The surface we are trying to cover is mostly helical. It belongs to SUS1, a transcription and mRNA export factor from Malassezia, and it mixes small nonpolar patches with several glutamates. Our binder is an antibody Fv. Every structure and binding effect you will meet here is computed; none is measured.

Here is the target: MSDVVSNESCEELLNQLHQRLIATGEWSTLLLHLRRMLEESEWDVQLRQRAEREAQSQDALHLPTLVSKLGPFAQETIPESVREAITAQLRSFLDRNLEDA

And here is the starting Fv: VH: QVQLQQSGPELVRPGVSVKISCKGSGYDFTDYFMHWVKQSHAESLEWIGVIFPGIALTNYNQKFKDKATMTVDISSSTAYLELARLTSEDSAIYYCARRVLGPKYKYYWGQGTLVTVSS VL: DIVMTQTPKFLLVSAGDKVTITCKASQSVNPILTWYQQKPGQSPKLLIYYASKRAAGVPDRFTGSGYGTDFTFTISTVQAEDLAVYFCQQGSIDTRTFGGGTKVEIK

In silico complex, binder last:
Amino acid sequence: MSDVVSNESCEELLNQLHQRLIATGEWSTLLLHLRRMLEESEWDVQLRQRAEREAQSQDALHLPTLVSKLGPFAQETIPESVREAITAQLRSFLDRNLEDA
Amino acid sequence: QVQLQQSGPELVRPGVSVKISCKGSGYDFTDYFMHWVKQSHAESLEWIGVIFPGIALTNYNQKFKDKATMTVDISSSTAYLELARLTSEDSAIYYCARRVLGPKYKYYWGQGTLVTVSS
Amino acid sequence: DIVMTQTPKFLLVSAGDKVTITCKASQSVNPILTWYQQKPGQSPKLLIYYASKRAAGVPDRFTGSGYGTDFTFTISTVQAEDLAVYFCQQGSIDTRTFGGGTKVEIK
Repeated sequence: MSDVVSNESCEELLNQLHQRLIATGEWSTLLLHLRRMLEESEWDVQLRQRAEREAQSQDALHLPTLVSKLGPFAQETIPESVREAITAQLRSFLDRNLEDA
Repeated sequence: QVQLQQSGPELVRPGVSVKISCKGSGYDFTDYFMHWVKQSHAESLEWIGVIFPGIALTNYNQKFKDKATMTVDISSSTAYLELARLTSEDSAIYYCARRVLGPKYKYYWGQGTLVTVSS
Repeated sequence: DIVMTQTPKFLLVSAGDKVTITCKASQSVNPILTWYQQKPGQSPKLLIYYASKRAAGVPDRFTGSGYGTDFTFTISTVQAEDLAVYFCQQGSIDTRTFGGGTKVEIK
């Protein structure tokens, strides 16, 4: 019972945070920075190359299987500096906006 | 047109600091990483680190983290590299560089800044 | 840390010869490898990115190949203007490592 209520409260808080990021215009800035950092790290190239190898290893391409194998790879290969940068931007946003609440 | 214009040569005494600059023009300076590279001689390139000017994010080669400090001035679209406690081993050409993504994939390099540490 | 071992360090060749340069990485770099040319008195110039793709304006005689730890750069028919030092480089924004360079001289 409490776990279900906690999950719903967490999702509601995340949605409220997301809407506030949109309303302030900082969501677009965050996404732009994330995209640039991932592109410059060549994370997207590595992911594409892994996807191509995985697809070639399958006798018949099965998209859900491909996606399920790529998801963990994509998450595990995000560069540490990109994670730290986005976290710092989010923390700065929270610090500026929690004091208003 | 993308240009990276570096400051002129520096002749400095051992033990002091030097700060060299790299002015980026022809692109949105805050949206792209800027790299710094040391060339001690014709066959020796070493990566110093990278800065993302929009949030001043830095990532240093561990070899240089006690030697080099990277900063930016967004209003002038200028990146800076400061080298501390100079020795003769710091005598080198220092380059700034950035990448252009897309169908015409390119790296732009500054012209280099010669730093000479007199004995 | 990834070490890039580039060989040979020096080549003296005649115009028209084939030049082959190799880089070996101490760990897999998963074909994100770059080759630069640096002519005397100039900044480095990008020739090859993603191990095998030529940059815009780079002549067909320059090729790259390789995957994992072993990478090869080739000049099929060397010309006098190819006198330079050539470098491989791996990495992106977390680490970057250059090979030790190969000086190519033309007789």

Binder residues carry H: or L: for the heavy or light chain, numbered sequentially along each; target residues have no prefix. At the start, the heavy chain covers H33, R36, M37, E39, E40 and E42 and reaches A85 and Q89, while the light chain meets residues including S41, V45, Q46 and S81. Each mutant is built on, and compared with, the best design so far, which I call the template.

## Mutant 1: CDR-L3

We begin with L:S92R and L:D94W. The serine hydrogen-bonds to the S41 backbone, the aspartate to S81 and the E80 backbone. Edited this way, the binder is predicted to bind far less strongly. No reliable pose emerges, so I can only suggest that bulky replacements disrupt those short polar links.

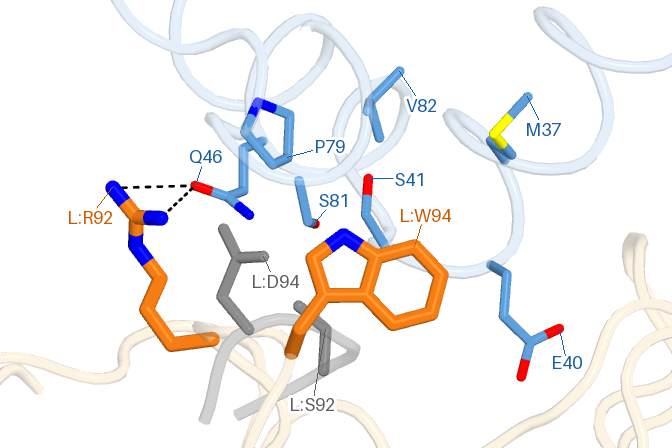
L:S92R and L:D94W near S41, P79 and S81, with old side chains gray, new ones orange and target residues blue. In every panel, a dashed line is a polar contact in that particular model; only those that persist from model to model count as bonds in the text.

## Mutant 2: three loops

Next come H:L57Y, L:N30S and L:I93S. The leucine rests on A85, the asparagine grazes Q46, and the isoleucine lies against S41. For these edits, the model expects binding to fall. The pose is uncertain; losing the isoleucine's packing is one possible cause.

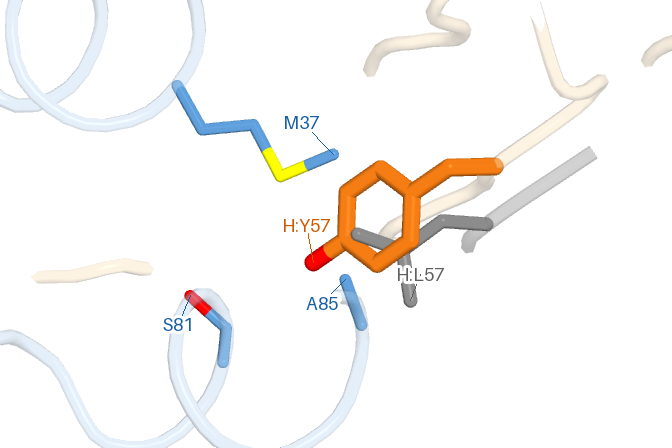
H:L57Y beside target residues M37, S81 and A85.

## Mutant 3: the phenylalanine pair

Now consider H:F33Y, H:F52S and L:D94L. Both rings touch M37; H:F33 also holds E40, H:F52 covers H33 and R36, and the aspartate bonds to E80 and S81. With these in place, predicted binding is far worse. I have no trustworthy structure, though removing a ring and a hydrogen-bonding group could both hurt.

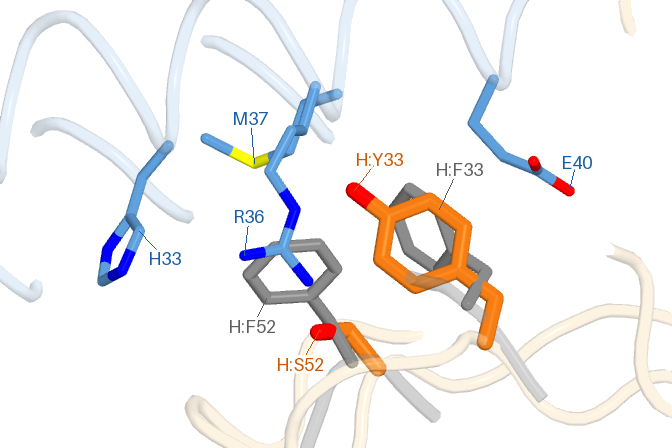
H:F33Y and H:F52S with H33, R36, M37 and E40.

## Mutant 4: a methionine and two tyrosines

H:L57M changes the contact with A85, while L:S92Y and L:D94Y replace the partners of S41, E80 and S81. If we make these edits, the binder is expected to bind far less strongly. It cannot be placed with confidence. As in the first mutant, CDR-L3 may lack room for two large residues.

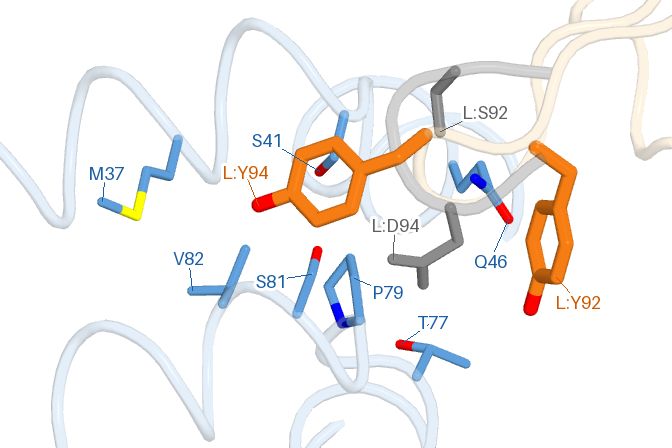
L:S92Y and L:D94Y laid onto the template's pose, near S41, P79 and S81.

## Mutant 5: a ring and a charge

H:F33M replaces the ring on M37 and E40, and L:D94N neutralizes the aspartate at E80 and S81. Here the model expects binding to fall. Either the ring's shape or the charge could matter, and there is no dependable pose to consult.

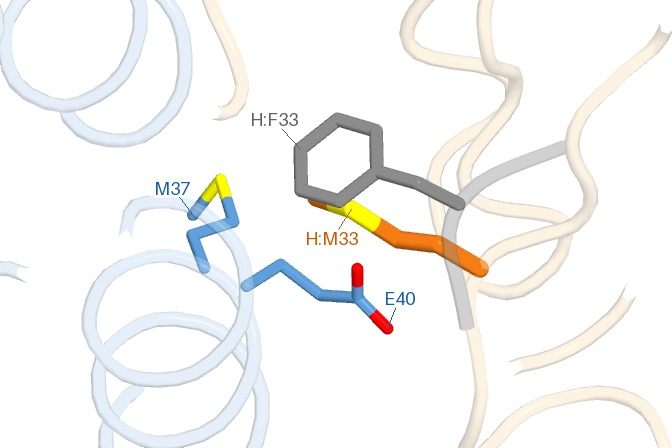
H:F33M beside M37 and E40.

## Mutant 6: smaller side chains

H:F52L, H:L57A and L:D94S shrink, respectively, the ring over H33, R36 and M37, the leucine on A85, and the partner of E80 and S81. With all three, the prediction is much weaker binding. The geometry is unresolved, but the binder plausibly gives up too much contact surface. Our template is still the starting design.

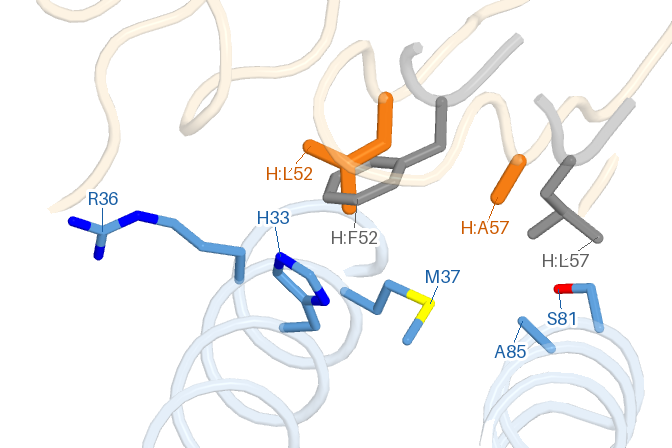
H:F52L and H:L57A with H33, R36, M37 and A85.

## Mutant 7: CDR-H1 and CDR-H2

H:D31L replaces an aspartate that only brushes L32 and R36, and H:L57Y returns over A85. So edited, the binder is predicted to bind more strongly, and this becomes the template.

H:L31 packs against the target's L32, and its backbone bonds to R36. H:Y57 spreads across S81, E84 and A85 and hydrogen-bonds to E84. Broader coverage probably helps, though I cannot divide the credit. Notice that the same tyrosine, in different company, was part of a loss in mutant 2.

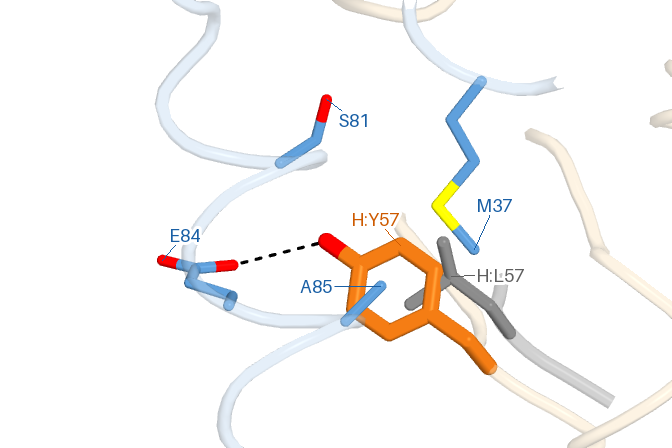
H:L57Y with M37, S81, E84 and A85.

## Mutant 8: beta-branched residues

Take H:L101I, L:I93V and L:D94T. In the new template, the leucine touches E39 and E40, the isoleucine touches E40 and S41, and the aspartate bonds to S81. For this set, the model expects binding to fall sharply. H:I101 keeps its neighbors, but both light-chain positions lose steady contact, and the hydrogen bonds from H:F33 to E40 and H:Y57 to E84 disappear. A loosened CDR-L3 may unsettle the wider interface.

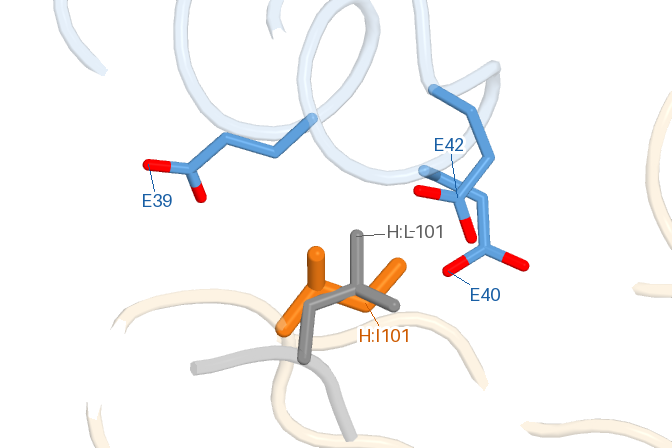
H:L101I beside E39, E40 and E42.

## Mutant 9: three tyrosines

H:Y32F, H:Y105I and L:Y50K replace tyrosines that, in turn, lean on R36, hydrogen-bond to E42, and cover E42 and V45. With these in place, predicted binding is about the same, so the template stays. The phenylalanine and lysine preserve the packing, while the isoleucine hardly reaches E42. Perhaps that hydrogen bond matters little, or a positive charge near E42 compensates.

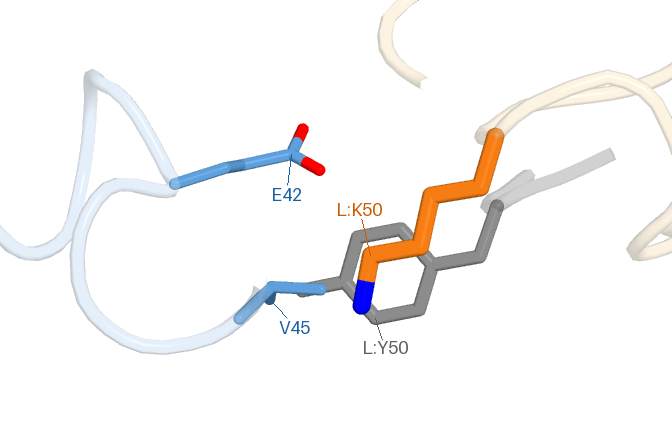
L:Y50K beside E42 and V45.

## Mutant 10: an isoleucine and a glutamine

H:F33I removes the ring on M37 and E40, and L:D94Q alters the partner of S81. If we make this pair, the binder is expected to bind less strongly. H:I33 retains E40 but misses M37, and L:Q94 trades the S81 bond for contact with P79. New contacts elsewhere, including H:Y57 on M37, apparently do not make up the difference.

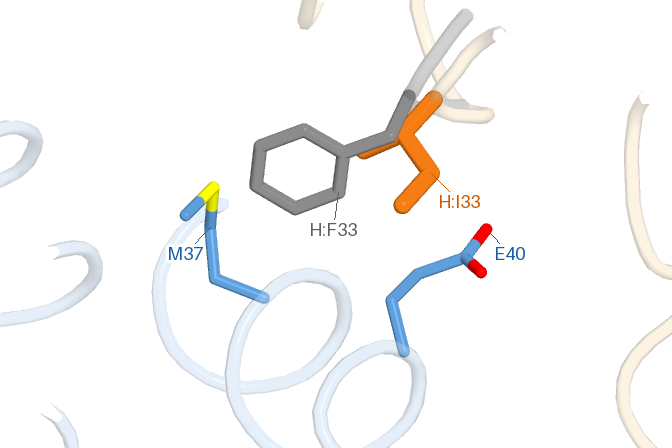
H:F33I beside M37 and E40.

## Mutant 11: moving a ring

H:F33A takes away that same ring, while H:L101F adds one where leucine touches E39 and E40. For these, the model expects binding to drop. H:F101 keeps both glutamates, and H:A33 keeps its backbone bond to E40 but loses M37, as CDR-H2 contacts shuffle. I suspect the missing ring: a backbone bond can survive an edit that strips away side-chain packing.

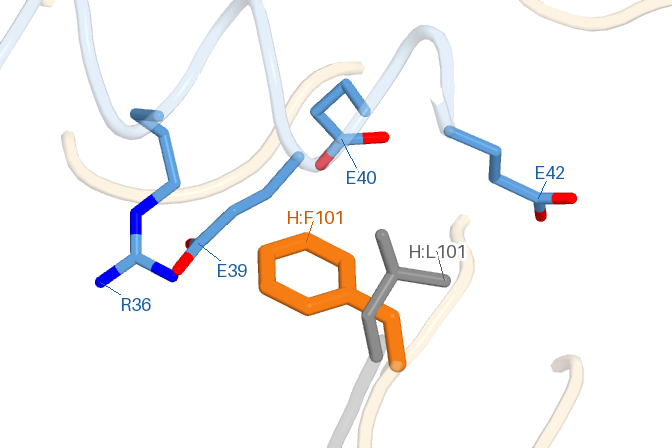
H:L101F with R36, E39, E40 and E42.

## Mutant 12: CDR-H2 and CDR-L1

Now we have H:F52Y, H:I55L and L:N30S. The phenylalanine sits on H33 and M37, the isoleucine on A85 and Q89, and the asparagine on Q46. With these in place, the binder is predicted to bind better, and we carry all three forward.

H:Y52 keeps its packing and adds a hydrogen bond to H33, which H:L55 also reaches. Elsewhere H:R99 gains a salt bridge to E40, while L:S30 makes no lasting contact. A fuller grip on the histidine is a likely contributor.

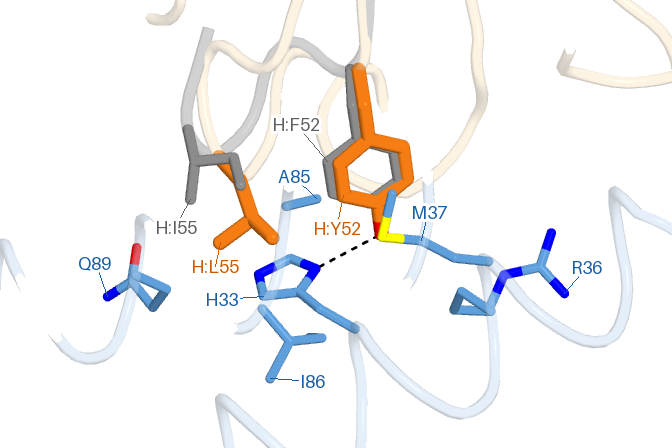
H:F52Y and H:I55L with H33, M37, A85 and Q89.

## Mutant 13: around E42

H:L101F returns, with L:I32G and L:R96T. In this template the leucine touches E39, the isoleucine touches E42, and the arginine has no stable target partner. Edited this way, the binder is expected to bind more strongly, and it becomes the template.

H:F101 lies against E40 and E42. Neither new light-chain residue holds the target, but L:S30 now meets Q46 and L:P31 meets E42 and V45, although H:R99 loses its bonds to E40. Glycine may let CDR-L1 settle closer. And unlike in mutant 11, the new ring arrives with H:F33 intact.

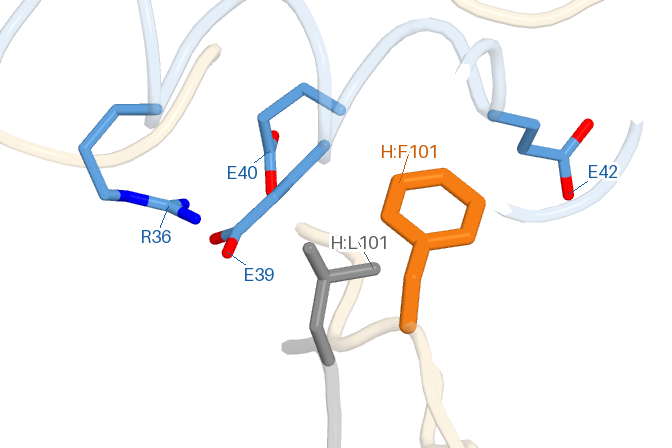
H:L101F among R36, E39, E40 and E42.

## Mutant 14: two light-chain loops

L:P31I replaces a proline that covers E42 and V45 and bonds through its backbone to Q49. L:I93S shortens the side chain on E40 and S41. For this pair, the model expects binding to fall. L:I31 touches only Q49, L:S93 scarcely reaches its neighbors, and H:F33 loses its bond to E40. Thinner packing in both loops is the likely cost.

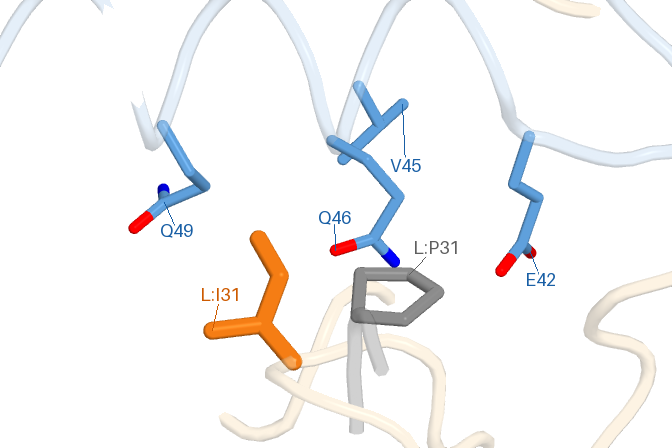
L:P31I with E42, V45, Q46 and Q49.

## Mutant 15: three charges

Consider H:G54K, H:F101K and L:S92D. The glycine skims H33, the ring covers E40 and E42, and the serine bonds to the S41 backbone. With these in place, computed binding is far worse. No convincing pose explains why, but adding lysines near an acidic surface is evidently no guarantee, and the new aspartate could be repelled.

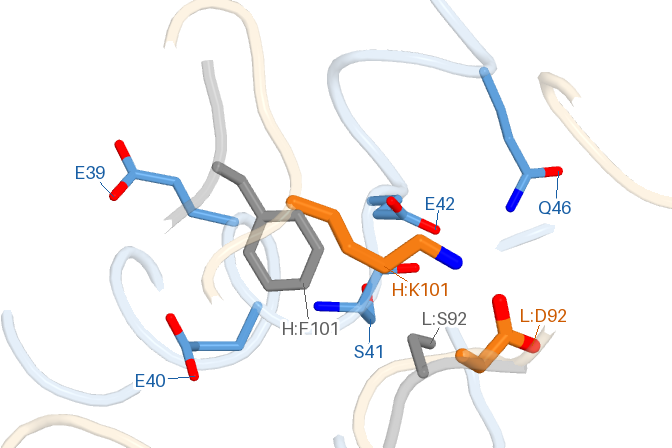
H:F101K and L:S92D laid onto the template's pose, near E40, S41 and E42.

## Mutant 16: revisiting the heavy chain

Next are H:L31M, H:L55V and H:Y57D. The first leucine contacts L32 and R36, the second H33 and Q89, and the tyrosine spans M37, S81, E84 and A85. If we make these edits, the binder is predicted to bind far less strongly. Its placement is unreliable; my guess is that aspartate sacrifices the ring's coverage and brings a like charge toward E84.

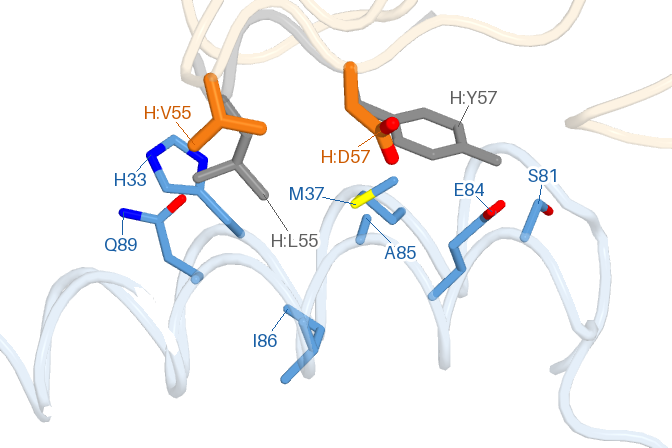
H:Y57D and H:L55V laid onto the template's pose, near H33, E84, A85 and Q89.

## Mutant 17: across the light chain

L:P31Q and L:Y50E replace both residues covering E42 and V45, and L:S92A removes the hydroxyl at S41. Here the model expects binding to decline. The glutamine bonds to Q49 and the glutamate forms a salt bridge with R48, but neither keeps the old packing. The alanine touches S41 without bonding. The new polar contacts seem worth less than what is surrendered.

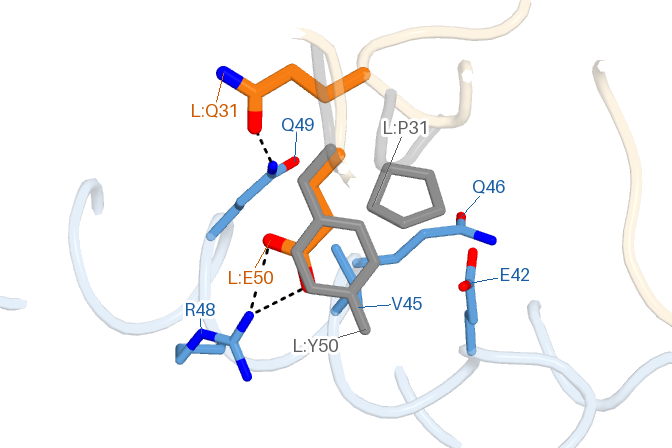
L:P31Q and L:Y50E with E42, V45, R48 and Q49.

## Mutant 18: within CDR-H2

H:L55I changes the leucine on H33 and Q89, and H:Y57H changes the ring across M37, S81, E84 and A85. With both in place, the binder is predicted to bind about as well, and the template stays. H:I55 adds M37, while H:H57 touches A85 and bonds to the S81 backbone. These contacts may offset the lost bond to E84.

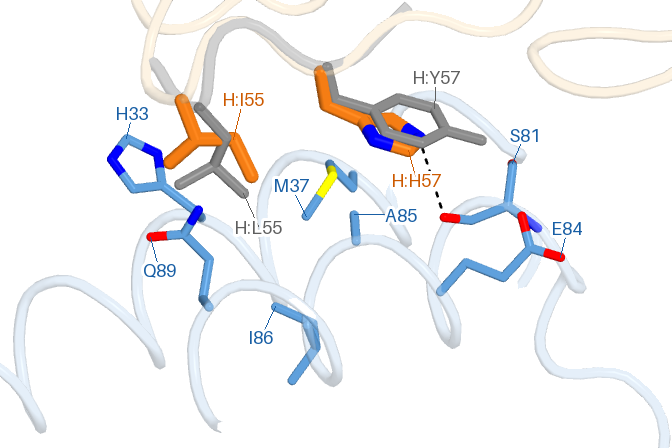
H:L55I and H:Y57H with H33, M37, S81, A85 and Q89.

## What this surface asks for

The best design is mutant 13, carrying H:D31L, H:F52Y, H:I55L, H:L57Y, H:L101F, L:N30S, L:I32G and L:R96T. Its predicted binding is far better than the starting design's, with moderate confidence in the modelled interface.

Here is its sequence: VH: QVQLQQSGPELVRPGVSVKISCKGSGYDFTLYFMHWVKQSHAESLEWIGVIYPGLAYTNYNQKFKDKATMTVDISSSTAYLELARLTSEDSAIYYCARRVFGPKYKYYWGQGTLVTVSS VL: DIVMTQTPKFLLVSAGDKVTITCKASQSVSPGLTWYQQKPGQSPKLLIYYASKRAAGVPDRFTGSGYGTDFTFTISTVQAEDLAVYFCQQGSIDTTTFGGGTKVEIK

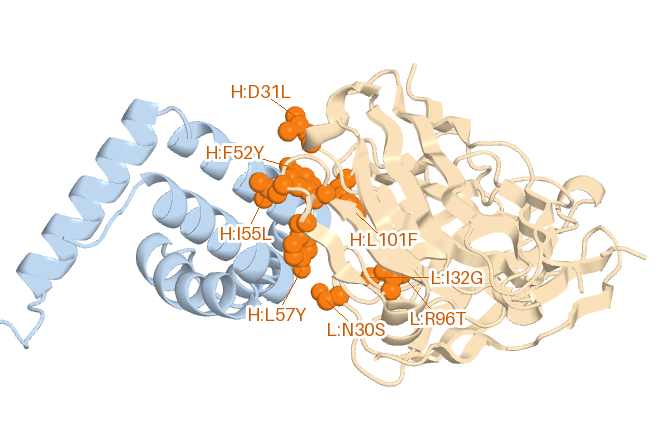
The whole final complex, with the target pale blue, the binder pale orange, and side chains that differ from the start as orange spheres.

Because the edits always come in groups, the lessons about single positions are inferences. On the heavy chain, the predictions favor broad packing with a few well-placed hydrogen bonds: H:L31 on L32 and R36, H:F33 on M37 and E40, H:Y52 and H:L55 around H33, and H:F101 against E40 and E42. Over S81, E84 and A85 they favor a ring that can hydrogen-bond, H:Y57, with histidine comparable alongside H:I55.

On the light chain, they favor L:P31 over E42 and V45 with glycine next door, hydrophobic L:I93 on E40 and S41, and small polar L:S92 and L:D94 bonding to S41 and S81. There is some latitude at H:Y32, H:Y105 and L:Y50.

What should you avoid? Every mutant that replaces H:F33, L:P31, L:S92, L:I93 or L:D94 is predicted to bind less well. Be wary, too, of an acid facing E84, and of trading packing for charge. Acidic as this surface is, the predictions favor covering it with rings and nonpolar side chains while keeping the short polar links of CDR-L3.